# Mutating an antibody Fv against RsbW

The target is the anti-sigma-F factor RsbW from Mycobacteriaceae.

Target sequence: MTETHTAPSGSHADDRSLTFQTAARLDNLAMIRTVVAAAATLDDADMDTVADLKLATDEACTRLIRASVPEATLTVRLDFHSDRLGIVAFTNCLPGEVFPLDSFSWHVLSSLVDHVETFEEDDPTGSARRIVGVTMITGRDATAAVQVAHG

Starting Fv, with heavy (HC) and light (LC) chains each numbered sequentially: VH: QVQLVQSGAEVKKPGSSVKVSCKASGYTFNIHAMNWVRQAPGQGLEYLGIIEIIYDTPNYNEKFKGRVTITADKSTSTAYMELSSLRSEDTAVYYCARDGFLNFFPGKAMEVWGQGTMVTVSS VL: DVVMTQSPLSLPVTLGQPASISCRSSQSVVDGDGDNGLYWFQQRPGQSPRRLIYQVSNLASGVPDRFSGSGSGTDFTLKISRVEAEDVGVYYCMQGRGYPITFGQGTKLEIK

A model of the two together, with the target as the first chain:
Amino acid sequence: MTETHTAPSGSHADDRSLTFQTAARLDNLAMIRTVVAAAATLDDADMDTVADLKLATDEACTRLIRASVPEATLTVRLDFHSDRLGIVAFTNCLPGEVFPLDSFSWHVLSSLVDHVETFEEDDPTGSARRIVGVTMITGRDATAAVQVAHG
Amino acid sequence: QVQLVQSGAEVKKPGSSVKVSCKASGYTFNIHAMNWVRQAPGQGLEYLGIIEIIYDTPNYNEKFKGRVTITADKSTSTAYMELSSLRSEDTAVYYCARDGFLNFFPGKAMEVWGQGTMVTVSS
Amino acid sequence: DVVMTQSPLSLPVTLGQPASISCRSSQSVVDGDGDNGLYWFQQRPGQSPRRLIYQVSNLASGVPDRFSGSGSGTDFTLKISRVEAEDVGVYYCMQGRGYPITFGQGTKLEIK
């Protein structure tokens, strides 16, 4: 379990994150879903939220894996805030659109979480391959975090 | 092509506030963090704080907590730093500097700096 | 806070000669994989800081190979193999592993 060291120290007592990596392979999807579900459950997310995050994670990671370069590593980060949960997934991808606008995948993700945003970056390790990722954010029943951060 | 363009120089009276802007272009603003650093004339670099833009979560150097406010406007790709209760010791050049994506990419940490904003506090 | 201590604070050097700047942290800035969040910056007179080295020893884009970084744990070194006139400025180490981020006091490099 990784805590934030070089970035903002959370001012809220319960903020934490988890990052893990797997080979970008479809046969790892079950493990990825299980980790996400377990982490969200232990963070007291309700059953509907856990189910939605499982489906969103599965859809997002399936698309990323299918677009990935050979031997790619898939990275998944979960962020737990008092008022929301965030999931970021990314890998090195072959040329092409991974999440085309108005695609079935885009609509599925948009229906399951409150915010979906895709991104593309140059690989910071100097690889000629680009990184493609998705950020998914959903709210939680947490009125106590109102006024902690600017929103 | 990553660029950070800061607002112009300011002259302020003690006790007032200043708000410096930092307009970003050439990258995905929301998934990166923005740092703020200052440098008093003839002095070294001093860290003020950071904002994790995707979560709108600022964190401040405790030395400045209570006087500094760091924000971002996602729609304009602009970060802001506001320093209140200004004193003559706050006279400095203020810099924004882009940090890496959610702390995943230290190789991109503070790679791009704004041009600096001189803030002069004089009575 | 992690205190970053640079030595020397003033470094007069003859053109073409090597230069070496030391940086020590009050706590280890290395993670369990051996990676260090240690950075070096150059600030030429009147300019914004420029990143030279990231993660101890990696040259940033556009930085000449006469610059090199080394070290681990708490002790780090920036070396310039042959000082050129354009190298005049102030050099800062920075740690990015602990919060808040902290800088060394700076080393002013001058040509004798």

All structures and effects on binding described here are computed predictions, not measurements.

## CDR-H2 and the loops near the target's N-terminus

What does HC T57->V do in CDR-H2?

Result: The mutant ranks about level with the starting design, which remains the incumbent. Threonine only grazes target H81 and R84, and valine grazes H81, so little seems to depend on this hydroxyl.

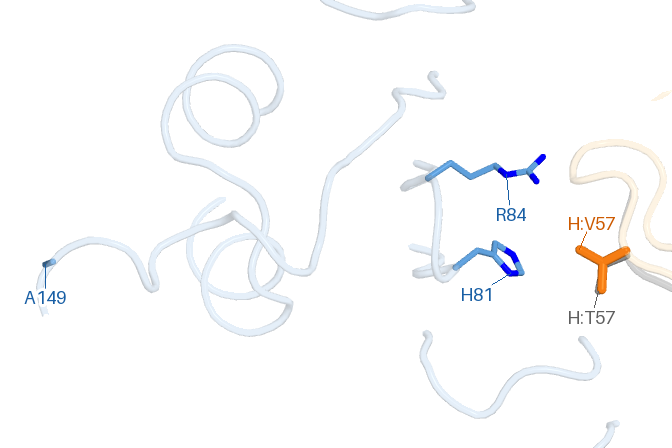
HC T57->V near target H81 and R84, with the old side chain gray, the new one orange and target residues blue. In every panel, a dashed line is a polar contact in that particular model; the description keeps to bonds found in a majority of the models.

What happens when HC N103->S is paired with LC Y99->G?

Result: Predicted binding is essentially unchanged, and neither mutation is kept. HC 103 loses its packing against target A7, and LC 99 its packing against target P8. These contacts may be dispensable, or new packing elsewhere, against target E121 and I131, may compensate.

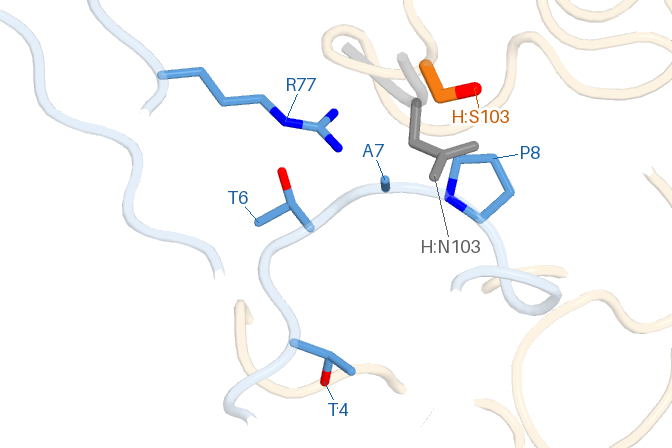
HC N103->S with target T6, A7, P8 and R77.

How does LC R97->K fare in CDR-L3?

Result: It scores on a par with the incumbent, which stays. The positive charge is preserved, and the position loses only a glancing contact with target T6.

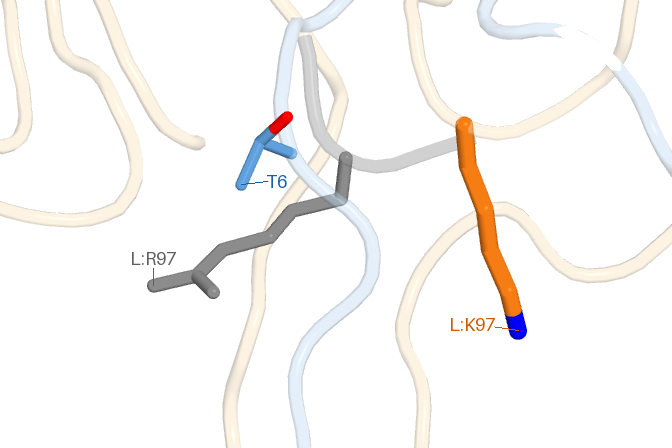
LC R97->K beside target T6.

## The heavy-chain loops on the target's strands

What follows from HC F104->Y together with LC G32->S?

Result: The pair is predicted to improve binding, and both mutations enter the incumbent. HC Y104 still lies against target T75 and F90, and trades packing on target T19 for a hydrogen bond to Q21. A ring with a hydroxyl plausibly suits this partly polar patch. LC 32 has no stable contact before or after, though neither mutation is tested alone.

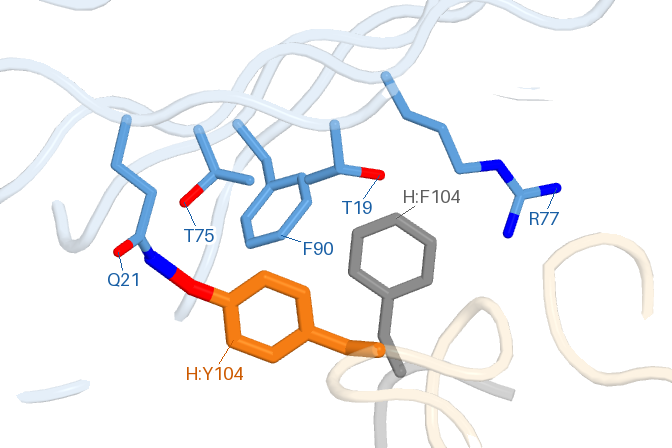
HC F104->Y among target T19, Q21, T75 and F90.

Where does a mutant with HC T28->S and HC I54->L rank?

Result: It ranks higher and becomes the incumbent. HC S28 keeps the hydrogen bond to the backbone of target E120, moves its packing from target F119 to E121, and bonds to E121 through its own backbone. HC L54 retains target T135 and also reaches I137. Either a closer CDR-H1 approach or leucine's different branching could contribute.

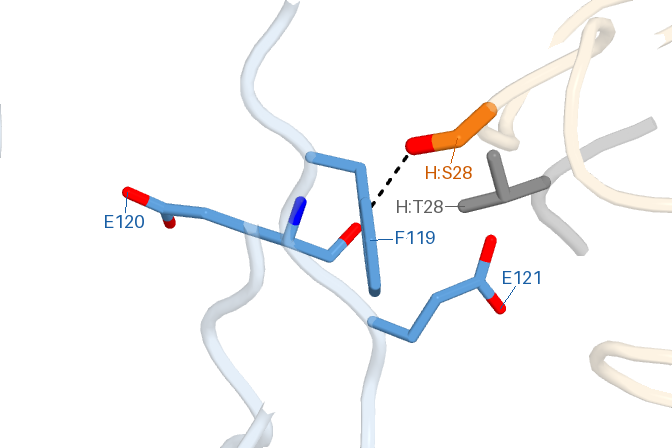
HC T28->S beside target F119, E120 and E121.

What is the effect of HC S28->I with HC L102->Y?

Result: The mutant scores far below the incumbent and is dropped. HC I28 rests on target F119 without serine's hydrogen bonds. HC Y102 meets target I131, giving up leucine's packing on target V88 and F90 and its backbone hydrogen bond to R77. Both replacements are bulkier and may keep the loops from seating as before.

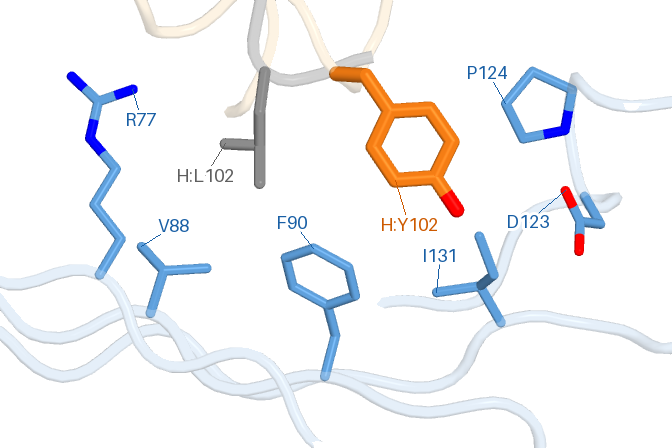
HC L102->Y with target R77, V88, F90 and I131.

How do HC H32->N and HC F101->R perform together?

Result: They are predicted to impair binding, so the incumbent stands. HC N32 loses histidine's hydrogen bond and packing with target E121. In the shifted pose, HC R101 lies against target S11, away from F90, F119 and I131. That hydrophobic patch is probably a poor home for a charge.

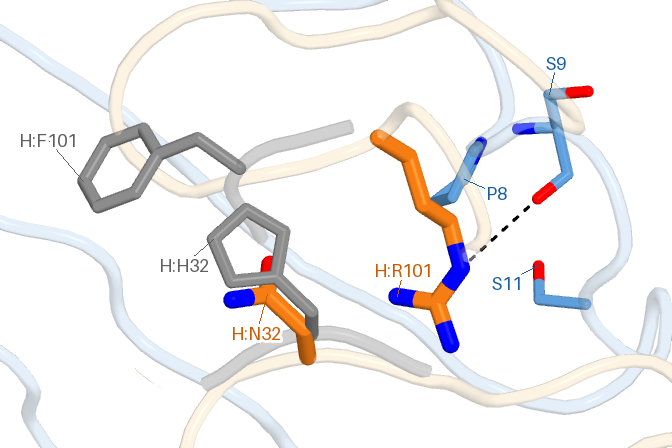
HC F101->R and HC H32->N with target P8, S9 and S11, the old binder superimposed on the new pose.

What does HC I31->H do on its own?

Result: It is predicted to boost binding and is carried forward. Isoleucine lies against target F119 and E121, whereas histidine lies against target E117 and F119 and hydrogen-bonds to T135. A flat, polar ring can serve both aromatic and hydroxyl neighbours, which likely explains the gain.

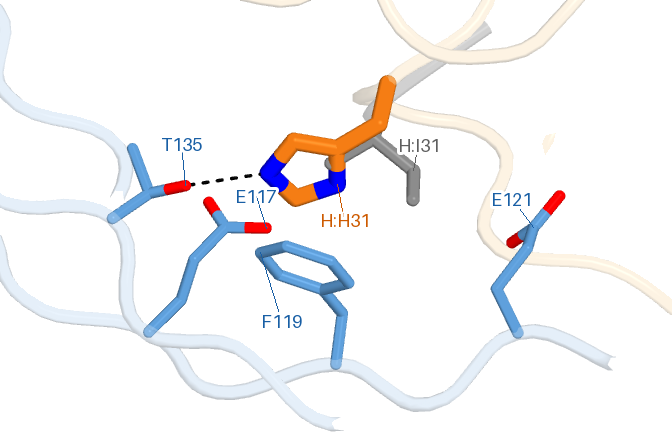
HC I31->H among target E117, F119, E121 and T135.

## CDR-H1, CDR-H3 and their neighbours

What comes of HC I50->V plus HC K108->E?

Result: The ranking hardly moves, and the incumbent is retained. HC V50 loses isoleucine's contact with target S11, while CDR-H3 gains contacts with target T75 and I131. HC 108 has no stable partner with either charge, which may be why the reversal is tolerated.

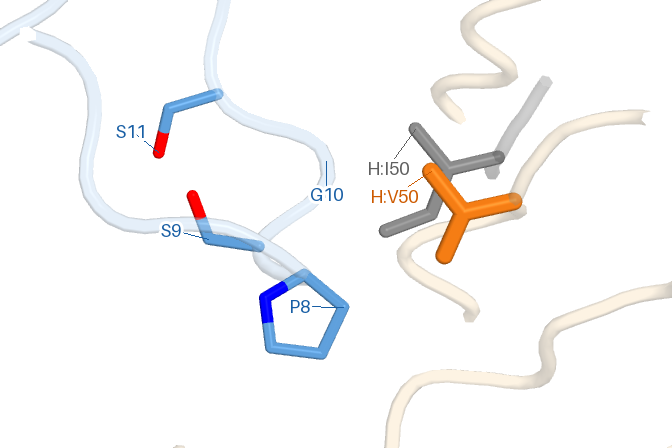
HC I50->V near target P8, S9, G10 and S11.

How does HC S28->K fare alongside LC G96->R?

Result: The pair is predicted to diminish binding sharply and is discarded. HC K28 bonds to the backbone of target T118, and the bond to target E121 disappears. LC R96 loses glycine's light touch on target S9 and G10. HC F101 also slips off target F90 and E121, suggesting that the long side chains disturb the wider fit.

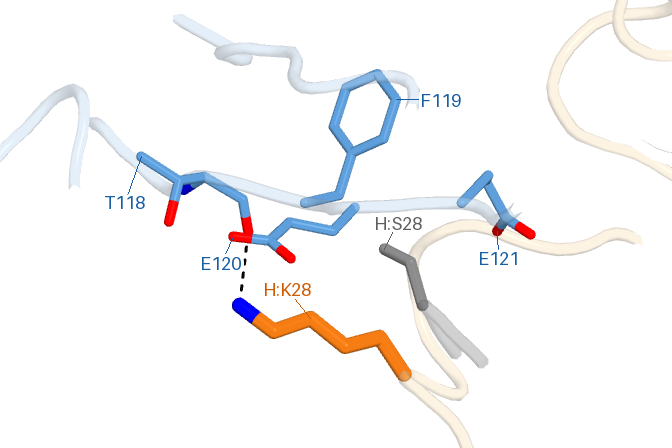
HC S28->K beside target T118, F119, E120 and E121.

What about combining HC S28->R, HC F105->A and LC R97->N?

Result: This mutant ranks much lower, leaving the incumbent in place. HC R28 lies against target F119 and E121 but lacks the backbone hydrogen bond to E121. HC F105 has no stable contact in the incumbent, and LC R97 only skims the target's N-terminal segment, so HC 28 is the likeliest cause, though it is not isolated.

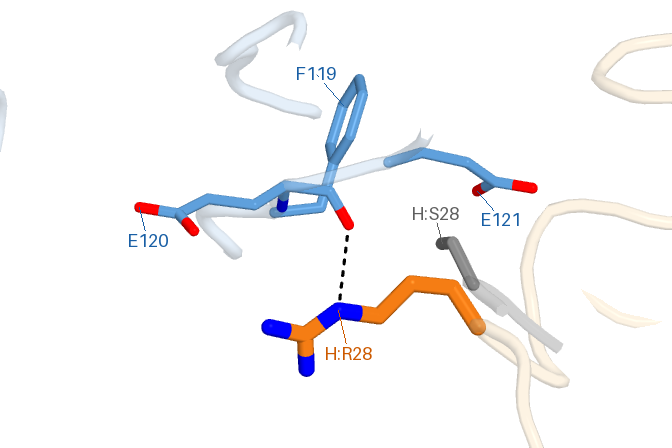
HC S28->R beside target F119, E120 and E121.

How do HC P58->T, HC F101->L and HC F105->Y score as a set?

Result: The mutant scores above the incumbent and replaces it. HC L101 keeps target F90 and F119 and exchanges E121 for I131, a hydrophobic match for leucine. Unlike the disengaged phenylalanine, HC Y105 nestles against target F90, D123 and I131 and hydrogen-bonds to D123 and T125. HC T58 merely brushes target A13. The tyrosine looks like the main contributor, but the credit cannot be separated.

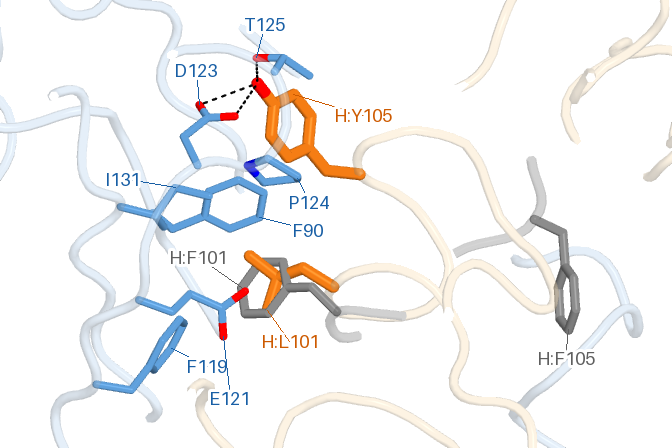
HC F101->L and HC F105->Y with target F90, F119, D123, T125 and I131.

What happens with HC S28->W, HC L54->V and HC K108->A?

Result: Together they are predicted to impair binding greatly, and none is kept. HC W28 stays on target F119 and bonds to E117, but loses the backbone bond to target E121. The shorter HC V54 scarcely reaches target T135 and I137, and HC A108 loses a faint contact with target S9. Too much bulk at HC 28 and too little at HC 54 may both matter.

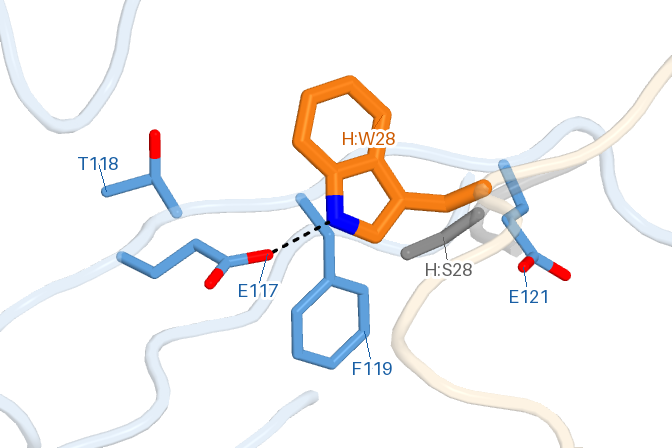
HC S28->W among target E117, T118, F119 and E121.

## The tyrosines of CDR-L3 and CDR-H2

What does removing a hydroxyl with LC Y99->F do?

Result: The mutant ranks about even with the incumbent and is not adopted. Tyrosine contacts target P8 and hydrogen-bonds to the backbone of S11, whereas phenylalanine simply rests against target S11. HC N103 also loses its bond to that serine, so these hydrogen bonds appear to add little.

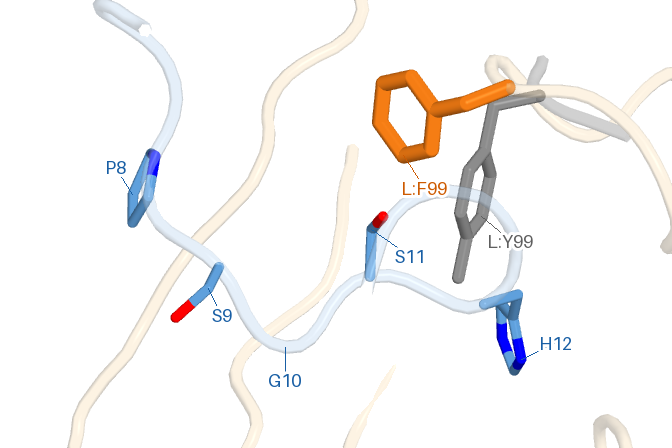
LC Y99->F along target P8 through H12.

How does HC Y55->L with LC D33->E compare?

Result: It ranks lower, and the incumbent holds. HC L55 preserves most of tyrosine's contacts but loses the hydrogen bond to target D79 and the packing on G86. Bonds from HC N30 to target E117 and from HC E52 to target H12 also vanish. LC 33 gains only a slight touch on target T19, making the lost tyrosine the more probable cause.

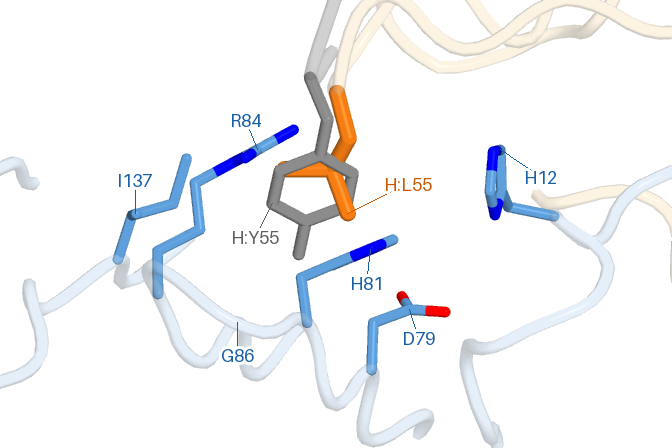
HC Y55->L among target D79, H81, R84, G86 and I137.

## The whole interface

The best design carries HC T28->S, I31->H, I54->L, P58->T, F101->L, F104->Y and F105->Y, plus LC G32->S. It ranks far higher than the start, and its interface is predicted with confidence.

Final sequence: VH: QVQLVQSGAEVKKPGSSVKVSCKASGYSFNHHAMNWVRQAPGQGLEYLGIIEILYDTTNYNEKFKGRVTITADKSTSTAYMELSSLRSEDTAVYYCARDGLLNYYPGKAMEVWGQGTMVTVSS VL: DVVMTQSPLSLPVTLGQPASISCRSSQSVVDSDGDNGLYWFQQRPGQSPRRLIYQVSNLASGVPDRFSGSGSGTDFTLKISRVEAEDVGVYYCMQGRGYPITFGQGTKLEIK

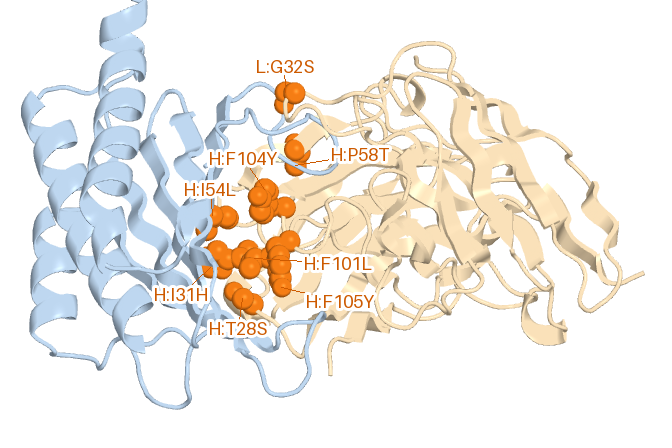
The final complex, with the target pale blue, the binder pale orange and side chains that differ from the start as orange spheres.

The predictions favor a binder whose heavy chain covers the target's hydrophobic strand residues and hydrogen-bonds around them. Most mutations come in groups, so preferences at single positions are largely inferred.

At the centre, they favor hydrophobic side chains such as leucine at HC 101 and 102, over target V88, F90, F119 and I131, and leucine at HC 54 to reach target T135 and I137. Around that centre, they favor rings that also hydrogen-bond: HC H31 to target T135, HC H32 to target E121, HC Y55 to target D79, HC Y104 to target Q21, and HC Y105 to target D123 and T125. At HC 28 they favor a small serine, with its backbone bonded to target E121.

The clearest thing to avoid is bulk at HC 28, since every mutant with I, K, R or W there loses that bond and ranks far lower. The predictions also argue against arginine at HC 101, tyrosine at HC 102, and shorter side chains at HC 32, 54 and 55. Contacts from HC 50, HC 103 and LC 99 to the target's N-terminal segment appear much more forgiving.